Student: An arginine on the target, a bacterial CMD domain protein, sits among the acidic side chains of a 63-residue minibinder. What does the rest of the interface look like?

Target: MTIFETTALQISGISETSKIGKIISKRSEIFKMSQKAENSVIFPRVCGAFPHELRAWIACYISKKANHIKLANKFLKNANKNATWTNPNCNTKIDLKILISFVDKVSNNTKDVEAKDITILQKAGLADEDIVRLCQLIAFVSFQIRVITGLELVNRGKNE

Starting binder: MSEEQKEAIEKFLDDIEYQIKRFLDFKNSKDSSKEFIIKFLKSNGEDTEEAKERFEKEMEKLE

Modelled complex:
């Protein structure tokens, strides 16, 4: 797989043949690691409390709230590809309002995150390992948005 | 491309490399305590935002 097929470089619009693309090719391992990380948080083999479709929806939500519509639409496609929201292997149900509140706080008000926020998730029925999985997902999407935004800035400077 | 512009891009790529390695360390950890999770989230959020602001300021100077 070429790194120019990764989410970060596709969404940023950086082509392999561009001057910036050639510089990035010398640091390809960064983008390989980032794409593996994306796949592991969106499409893990073991879903726990969060099936692939729900993970993609959360990623879309975070991207929309950050006003990155192109990235949000990419995640939305994967959320739409799986119409079976009633996965019988998902034994944990969480109140969506509680989930969204936590996602918003971690992604937009990170400095205010406290132990009580984790306790709320535990009381809502999430096991500790699923809370970790949720935090990994949120942290990765926030990281990816900042990567893409920085790459867009680099790419814009070349075009202007 | 100016040499200053190349240096800013390389620093940005170094920051990304640091952040993805920290994320992978978090992902590979077996610790699920509230203290560990909150420490990671706060540290990761602060480091990422600071790096982004530094890079944006550097690119503005080069415009």
């Amino acid at each position: 797989m070429t790194i120019f097929e990764t989410t970060a470089l596709q969404i940023s619009g950086i082509s392999e043949t561009s001057k910036i693309g050639k510089i990035i090719s010398k640091r390809s391992e960064i983008f390989k690691m980032s794409q593996k990380a994306e796949n592991s948080v969106i499409f893990p083999r073991v879903c726990g409390a969060f099936p692939h479709e729900l993970r993609a929806w959360i990623a879309c939500y975070i991207s929309k709230k950050a006003n990155h519509i192109k990235l949000a639409n990419k995640f939305l496609k994967n959320a739409n590809k799986n119409a079976t929201w009633t996965n019988p292997n998902c034994n944990t149900k969480i109140d969506l309002k509680i989930l969204i509140s936590f996602v918003d706080k971690v992604s937009n008000n990170t400095k205010d995150v406290e132990a009580k926020d984790i306790t709320i998730l535990q009381k809502a029925g999430l096991a500790d390992e699923d809370i970790v999985r949720l935090c990994q997902l949120i942290a990765f999407v926030s990281f990816q948005i900042r990567v893409i935004t920085g790459l867009e800035l680099v790419n814009r400077g070349k075009n202007e | 491309m100016s040499e200053e512009q190349k240096e800013a891009i390389e620093k940005f790529l170094d920051d990304i490399e640091y952040q993805i390695k920290r994320f992978l360390d978090f992902k590979n950890s077996k610790d699920s305590s509230k203290e560990f999770i909150i420490k990671f989230l706060k540290s990761n959020g602060e480091d990422t935002e600071e790096a982004k602001e530094r890079f944006e300021k550097e690119m503005e100077k080069l415009e």

Tutor: All structures and outcomes here are computed predictions, not laboratory measurements. That arginine is target R27, paired with binder E10, D14 and E17. The binder's first helix also lies across target I30, M33 and F143. Its second runs past target I118, V106, C135 and R146.

Student: The first design is K6E/K42R/E49L. Binder K6 has no steady partner, K42 hydrogen-bonds to the backbone of target V113, and E49 forms a salt bridge with target R146. What happens?

Tutor: It outperforms the start in silico and becomes the baseline, on which further replacements are made. E6 reaches target I23, R42 keeps the backbone bond, and L49 rests against target R146, which now bonds to the backbone of binder G45. The salt bridge seems dispensable, though no single replacement can take the credit.

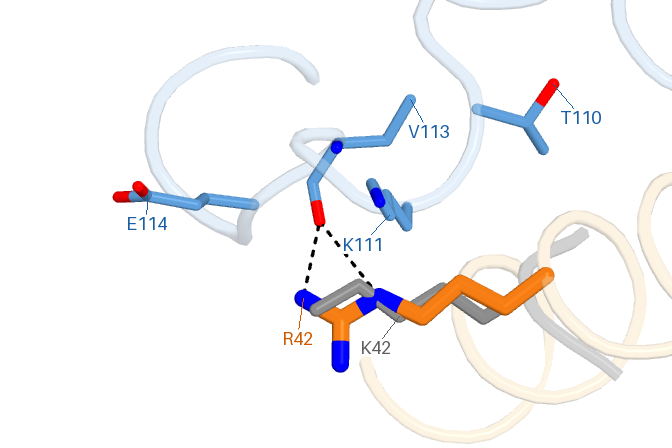
K42R near target T110, K111, V113 and E114, with the old side chain gray, the new one orange and target residues blue. Dashes in these pictures mark polar contacts in a single prediction; some don't hold up in repeat predictions, and the text doesn't count them.

Student: What about S32T? This binder loop serine only grazes target D128 and V132.

Tutor: The model rates it about level, so the baseline stays. Threonine's extra methyl group brings contact with target V132, apparently too little to matter.

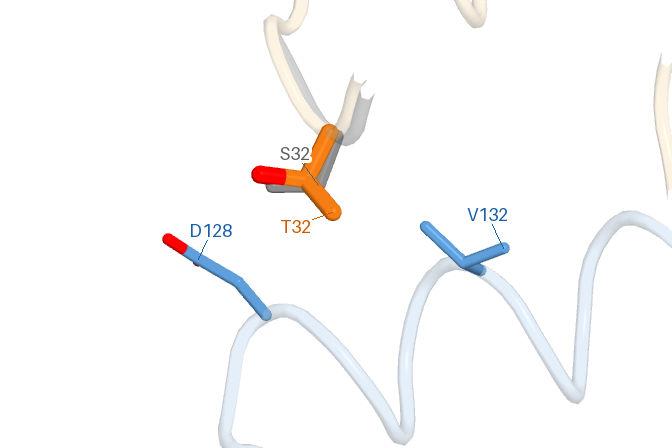
S32T beside target D128 and V132.

Student: Binder G45 meets target R146 through a backbone hydrogen bond. How does G45L fare?

Tutor: It is more likely to bind, by the model, and is carried forward. The bond survives, and leucine reaches target V106, T110, A139 and S142. It probably fills space that glycine, having no side chain, leaves empty.

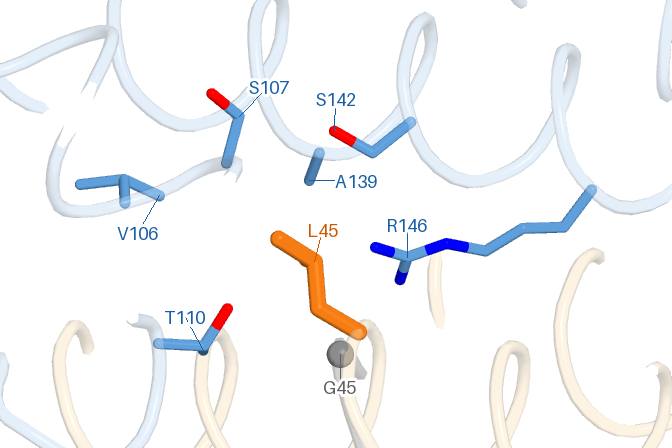
G45L among target V106, T110, A139, S142 and R146.

Student: Next is N44F/E63N. Binder N44 just brushes target A139, and E63 has no lasting contact.

Tutor: This pair outperforms the baseline in silico and takes its place. F44 lies against target A139 and F143, while binder T48 gains a hydrogen bond to target R146. N63 still has no partner, so a ring covering nonpolar surface is the likelier explanation, although the replacements are not separated.

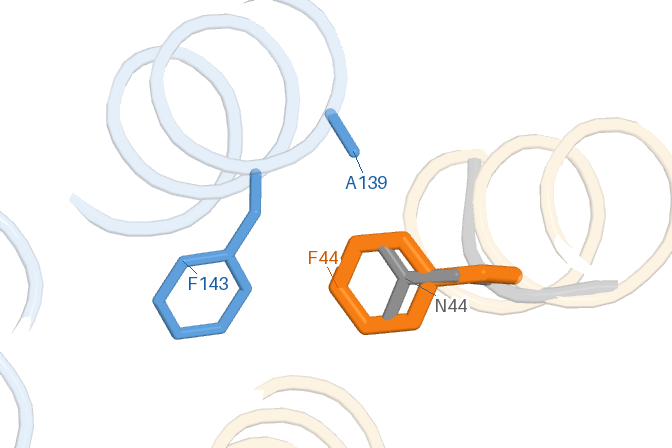
N44F beside target A139 and F143.

Student: And I9L/F44A? Binder I9 touches target I20 and V154, and F44 has the contacts you just described.

Tutor: By the model, that design is less likely to bind, and it is dropped. L9 shifts to target I23, and A44 has no steady contact. Losing the ring plausibly uncovers the nonpolar patch, but the shift at position 9 may also cost something.

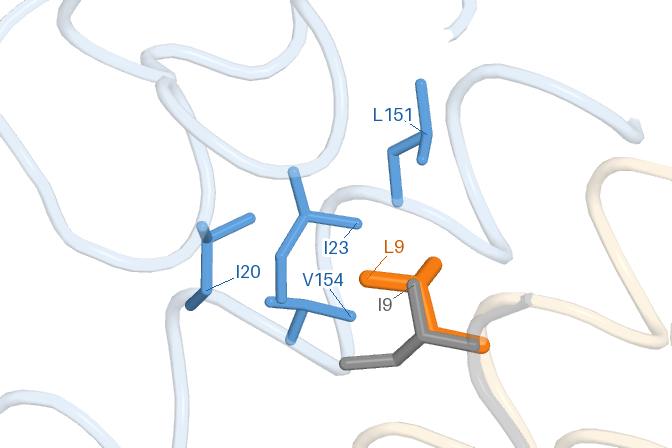
I9L among target I20, I23, L151 and V154.

Student: In L41W/K52R, the original leucine sits against target V106 and C135, and the lysine against target R146 and T149. What is the result?

Tutor: It underperforms in silico, so the baseline holds. W41 keeps target C135 but trades V106 for Q136 and A139, while binder F23 loses A139 and binder F26 loses Q136. R52 hydrogen-bonds to target T149. The bulky tryptophan may be crowding its own neighbors.

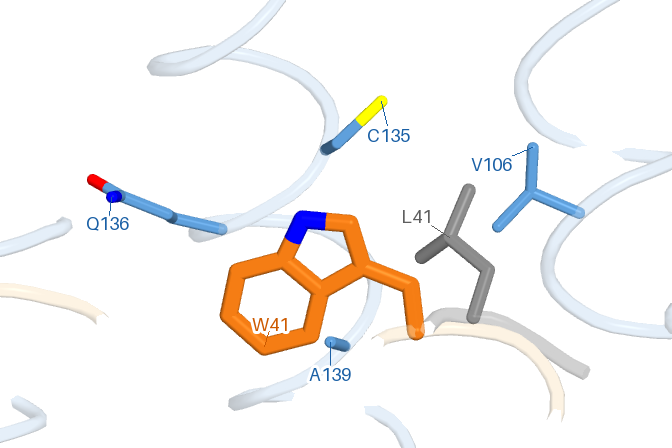
L41W among target V106, C135, Q136 and A139.

Student: Binder K21 leans on target M33. What does K21N do?

Tutor: The prediction hardly moves, and lysine stays. The shorter asparagine scarcely reaches M33, which suggests that this contact contributes little.

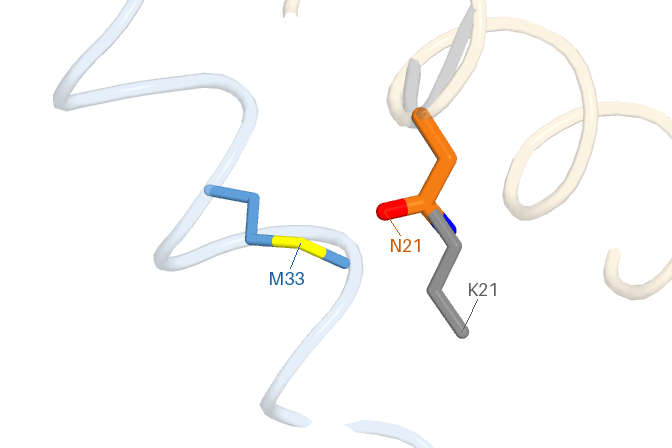
K21N beside target M33.

Student: How about F55Y, where the binder's ring covers target G150 and V154?

Tutor: It is about as likely to bind, by the model, and is not adopted. Tyrosine keeps target G150 and exchanges V154 for L153. Either ring can presumably lie over the flat spot that a glycine leaves on a helix.

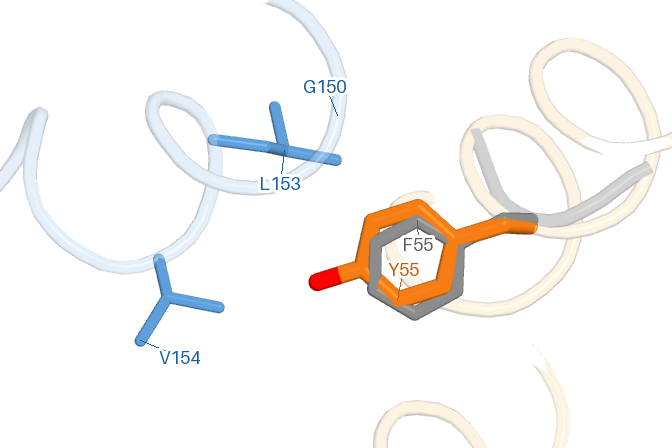
F55Y near target G150, L153 and V154.

Student: Q19H changes a binder glutamine that rests on target F143. Does that matter?

Tutor: It makes no clear difference in silico, so Q19 remains. Histidine touches the same phenylalanine, and its ring seems to offer nothing beyond what glutamine supplies.

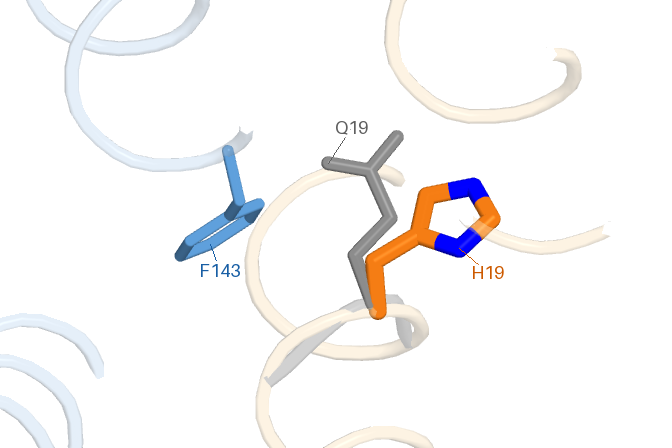
Q19H beside target F143.

Student: Binder F23 touches target A37, V41, Q136, A139 and F140. What happens with F23L?

Tutor: The design roughly ties with the baseline, which is kept. Of those target partners, leucine retains only F140, while binder F26 picks up target C135 and binder K27 hydrogen-bonds to target S40. The contacts do not readily explain why so much lost packing is tolerated.

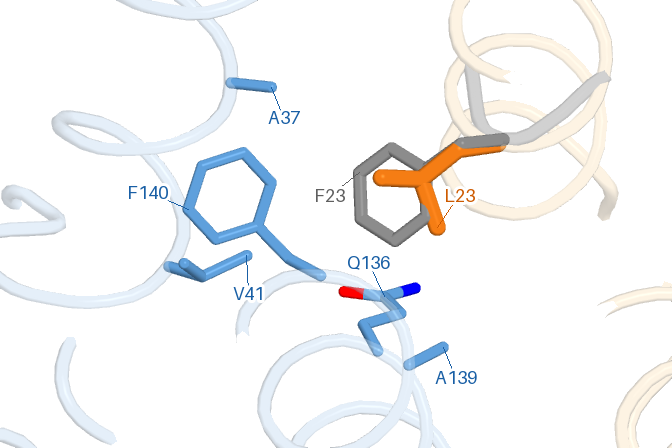
F23L among target A37, V41, Q136, A139 and F140.

Student: F23S/T48D/F55T changes that same phenylalanine, along with binder T48, which meets target F143 and R146, and binder F55, over target G150 and V154. How does it do?

Tutor: It is far less likely to bind, by the model, and is discarded. D48 forms a salt bridge with target R146, but S23 and T55 hardly reach the target. Swapping both rings for small polar groups probably strips away too much nonpolar packing, though harm from the aspartate cannot be excluded.

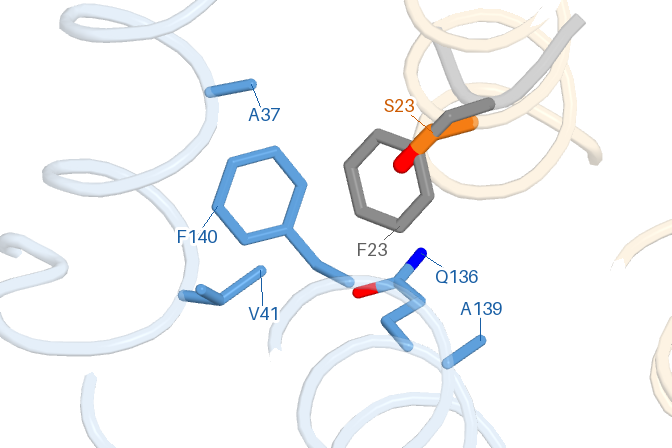
F23S among target A37, V41, Q136, A139 and F140.

Student: Then comes L13D/S32M/K52Q. Binder L13 touches target R27, I30 and F31, S32 skims target D128 and V132, and K52 lies along target R146 and T149.

Tutor: The model sees little change, and the baseline stands. D13 loses target F31, M32 spreads over target D128, E129 and V132, and Q52 keeps the lysine's partners. The nearby positive charge of target R27 may make aspartate tolerable, or the methionine may offset a loss.

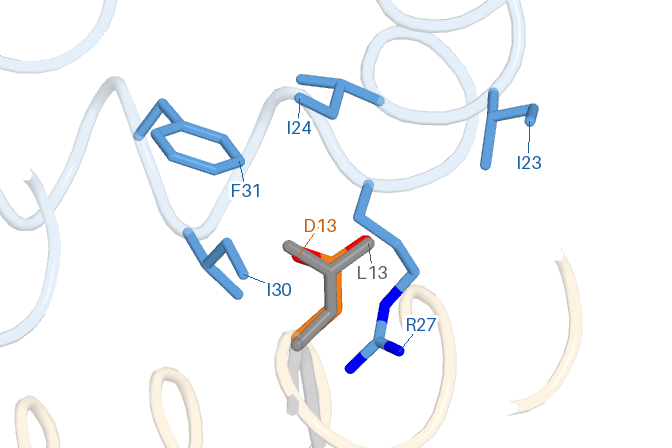
L13D near target R27, I30 and F31.

Student: What of I9V, at the binder position between target I20 and V154?

Tutor: It performs much like the baseline in silico, so I9 stays. Valine keeps both partners, suggesting that a smaller side chain with the same branching is enough.

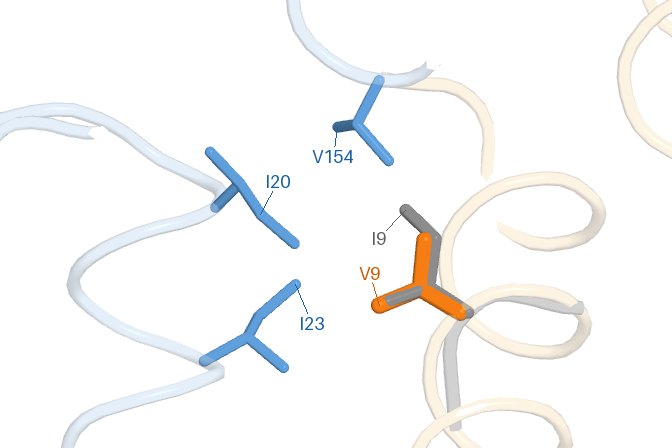
I9V near target I20, I23 and V154.

Student: In K21L/L41Y, the old lysine touches target M33 and the old leucine target V106 and C135. What is predicted?

Tutor: This design underperforms in silico and is set aside. L21 still meets target M33. Y41 behaves like the tryptophan, leaving target V106 for Q136 and A139 as binder F23 and F26 lose contacts there. That repetition points to a large ring fitting poorly at position 41, although neither design tests it alone.

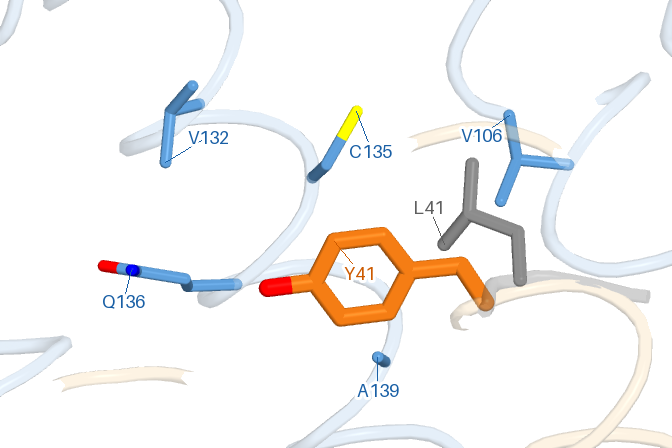
L41Y among target V106, C135, Q136 and A139.

Student: And I20M/L41M/F44Y? Binder I20 meets target M33, S34 and F143, L41 meets target V106 and C135, and F44 meets target A139 and F143.

Tutor: Binding is about equally likely, by the model, and nothing is carried forward. M20 adds target A37, M41 touches target C135, I138 and A139, and Y44 keeps the ring's partners. Methionine also gives up target V106, so that loss alone is unlikely to explain the results with rings at 41. Its flexible chain probably fits where they cannot.

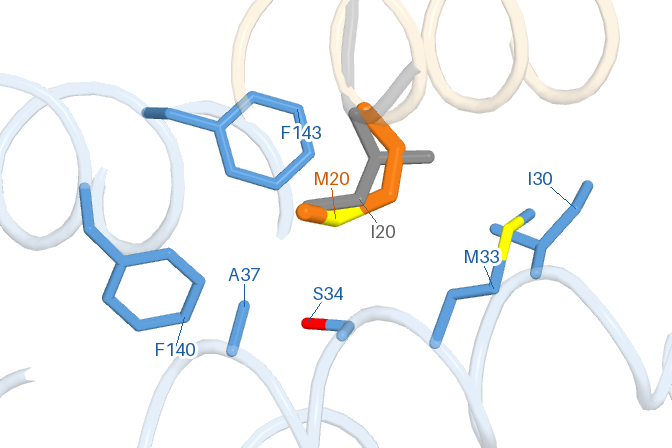
I20M among target M33, S34, A37 and F143.

Student: F23L/L41R changes the binder ring beside target A139 and F140, and the leucine on target V106 and C135. Where does it land?

Tutor: It underperforms by a wide margin in silico, leaving the baseline in place. L23 again keeps only target F140, while R41 touches target V106 and V113 and bonds to the backbone of T110. Since F23L alone is neutral, arginine is the likely cause, perhaps through burial of its charge, though the replacements could compound each other.

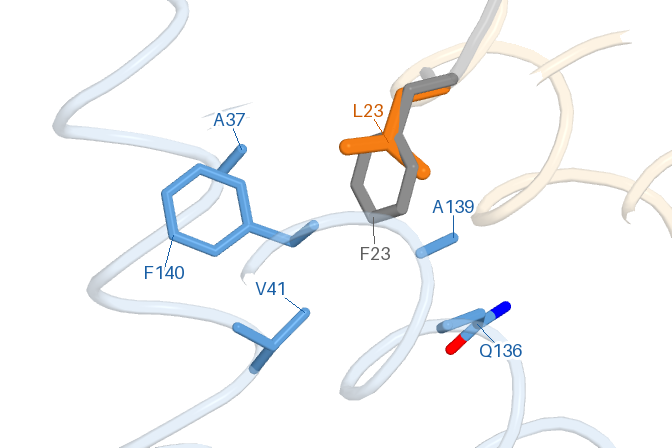
F23L near target A37, V41, Q136, A139 and F140.

Student: Binder E10 and E17 form salt bridges with target R27, and L49 rests on target R146. What does E10D/E17Q/L49Q do?

Tutor: It comes out about even in silico and is not kept. D10 scarcely reaches target R27, Q17 hydrogen-bonds to it, and Q49 hydrogen-bonds to target R146. Those salt bridges may be worth little, perhaps because binder D14 still supplies an opposite charge.

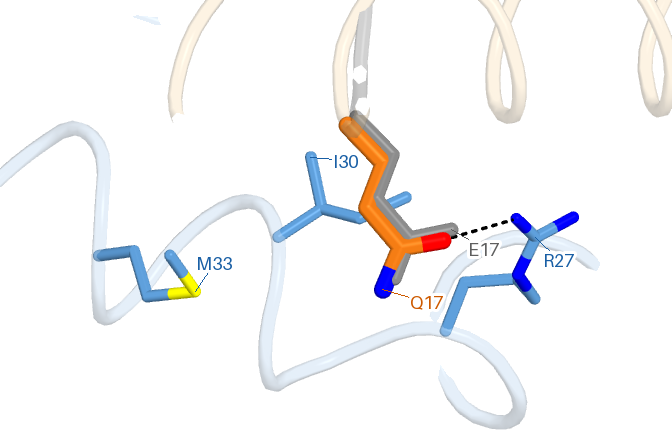
E17Q near target R27, I30 and M33.

Student: E10D/R42Y/E56S alters that same E10, plus binder R42, bonded to the backbone of target V113, and E56, lying on target L153. What follows?

Tutor: The model finds no real difference, so the baseline continues. D10 and S56 largely withdraw from the target, and Y42 trades the backbone bond for contact with target T110 and K111. These positions appear to accept varied chemistry.

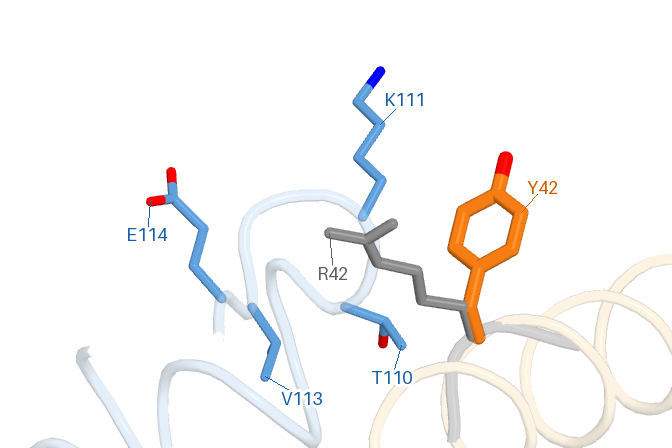
R42Y near target T110, K111, V113 and E114.

Student: Binder L45 touches target V106, T110 and A139, with its backbone bonded to target R146. How does L45Q compare?

Tutor: It roughly matches the baseline in silico, and leucine stays. Glutamine keeps the contact with target T110 and the bond to R146, and it hydrogen-bonds to target S142 and the backbone of V106. This space apparently accepts a polar side chain that finds partners.

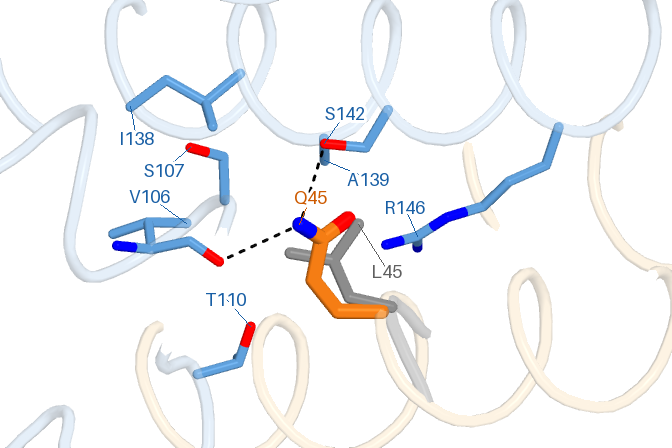
L45Q among target V106, T110, A139, S142 and R146.

Student: Which design is best overall?

Tutor: The one carrying K6E/K42R/N44F/G45L/E49L/E63N. It is far more likely to bind than the start, by the model, and its interface is predicted with confidence.

Its sequence: MSEEQEEAIEKFLDDIEYQIKRFLDFKNSKDSSKEFIIKFLRSFLEDTLEAKERFEKEMEKLN

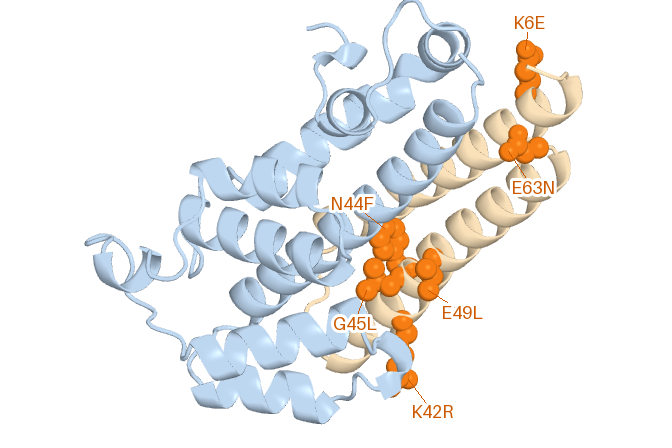
The final complex, with the target pale blue, the binder pale orange and side chains that differ from the start as orange spheres.

Student: So what does this target want from a binder?

Tutor: The predictions favor a well-filled middle of the binder's second helix, facing target V106, C135, A139 and F143. The clearest case is binder position 45, where leucine beats glycine and glutamine does about as well as leucine. Designs with combined replacements suggest an aromatic ring at 44 and leucine or methionine at 41. They argue against alanine at 44, and against tryptophan, tyrosine or especially arginine at 41.

On either side, the predictions favor substantial nonpolar groups: phenylalanine or leucine at binder 23, near target F140, and phenylalanine or tyrosine at 55, over target G150. Making both small and polar is disfavored, at least alongside T48D. Binder positions 10, 17, 19, 21, 32, 42 and 56 tolerate the replacements tried, so the model appears to care more about fit in the central patch than about keeping every salt bridge to target R27.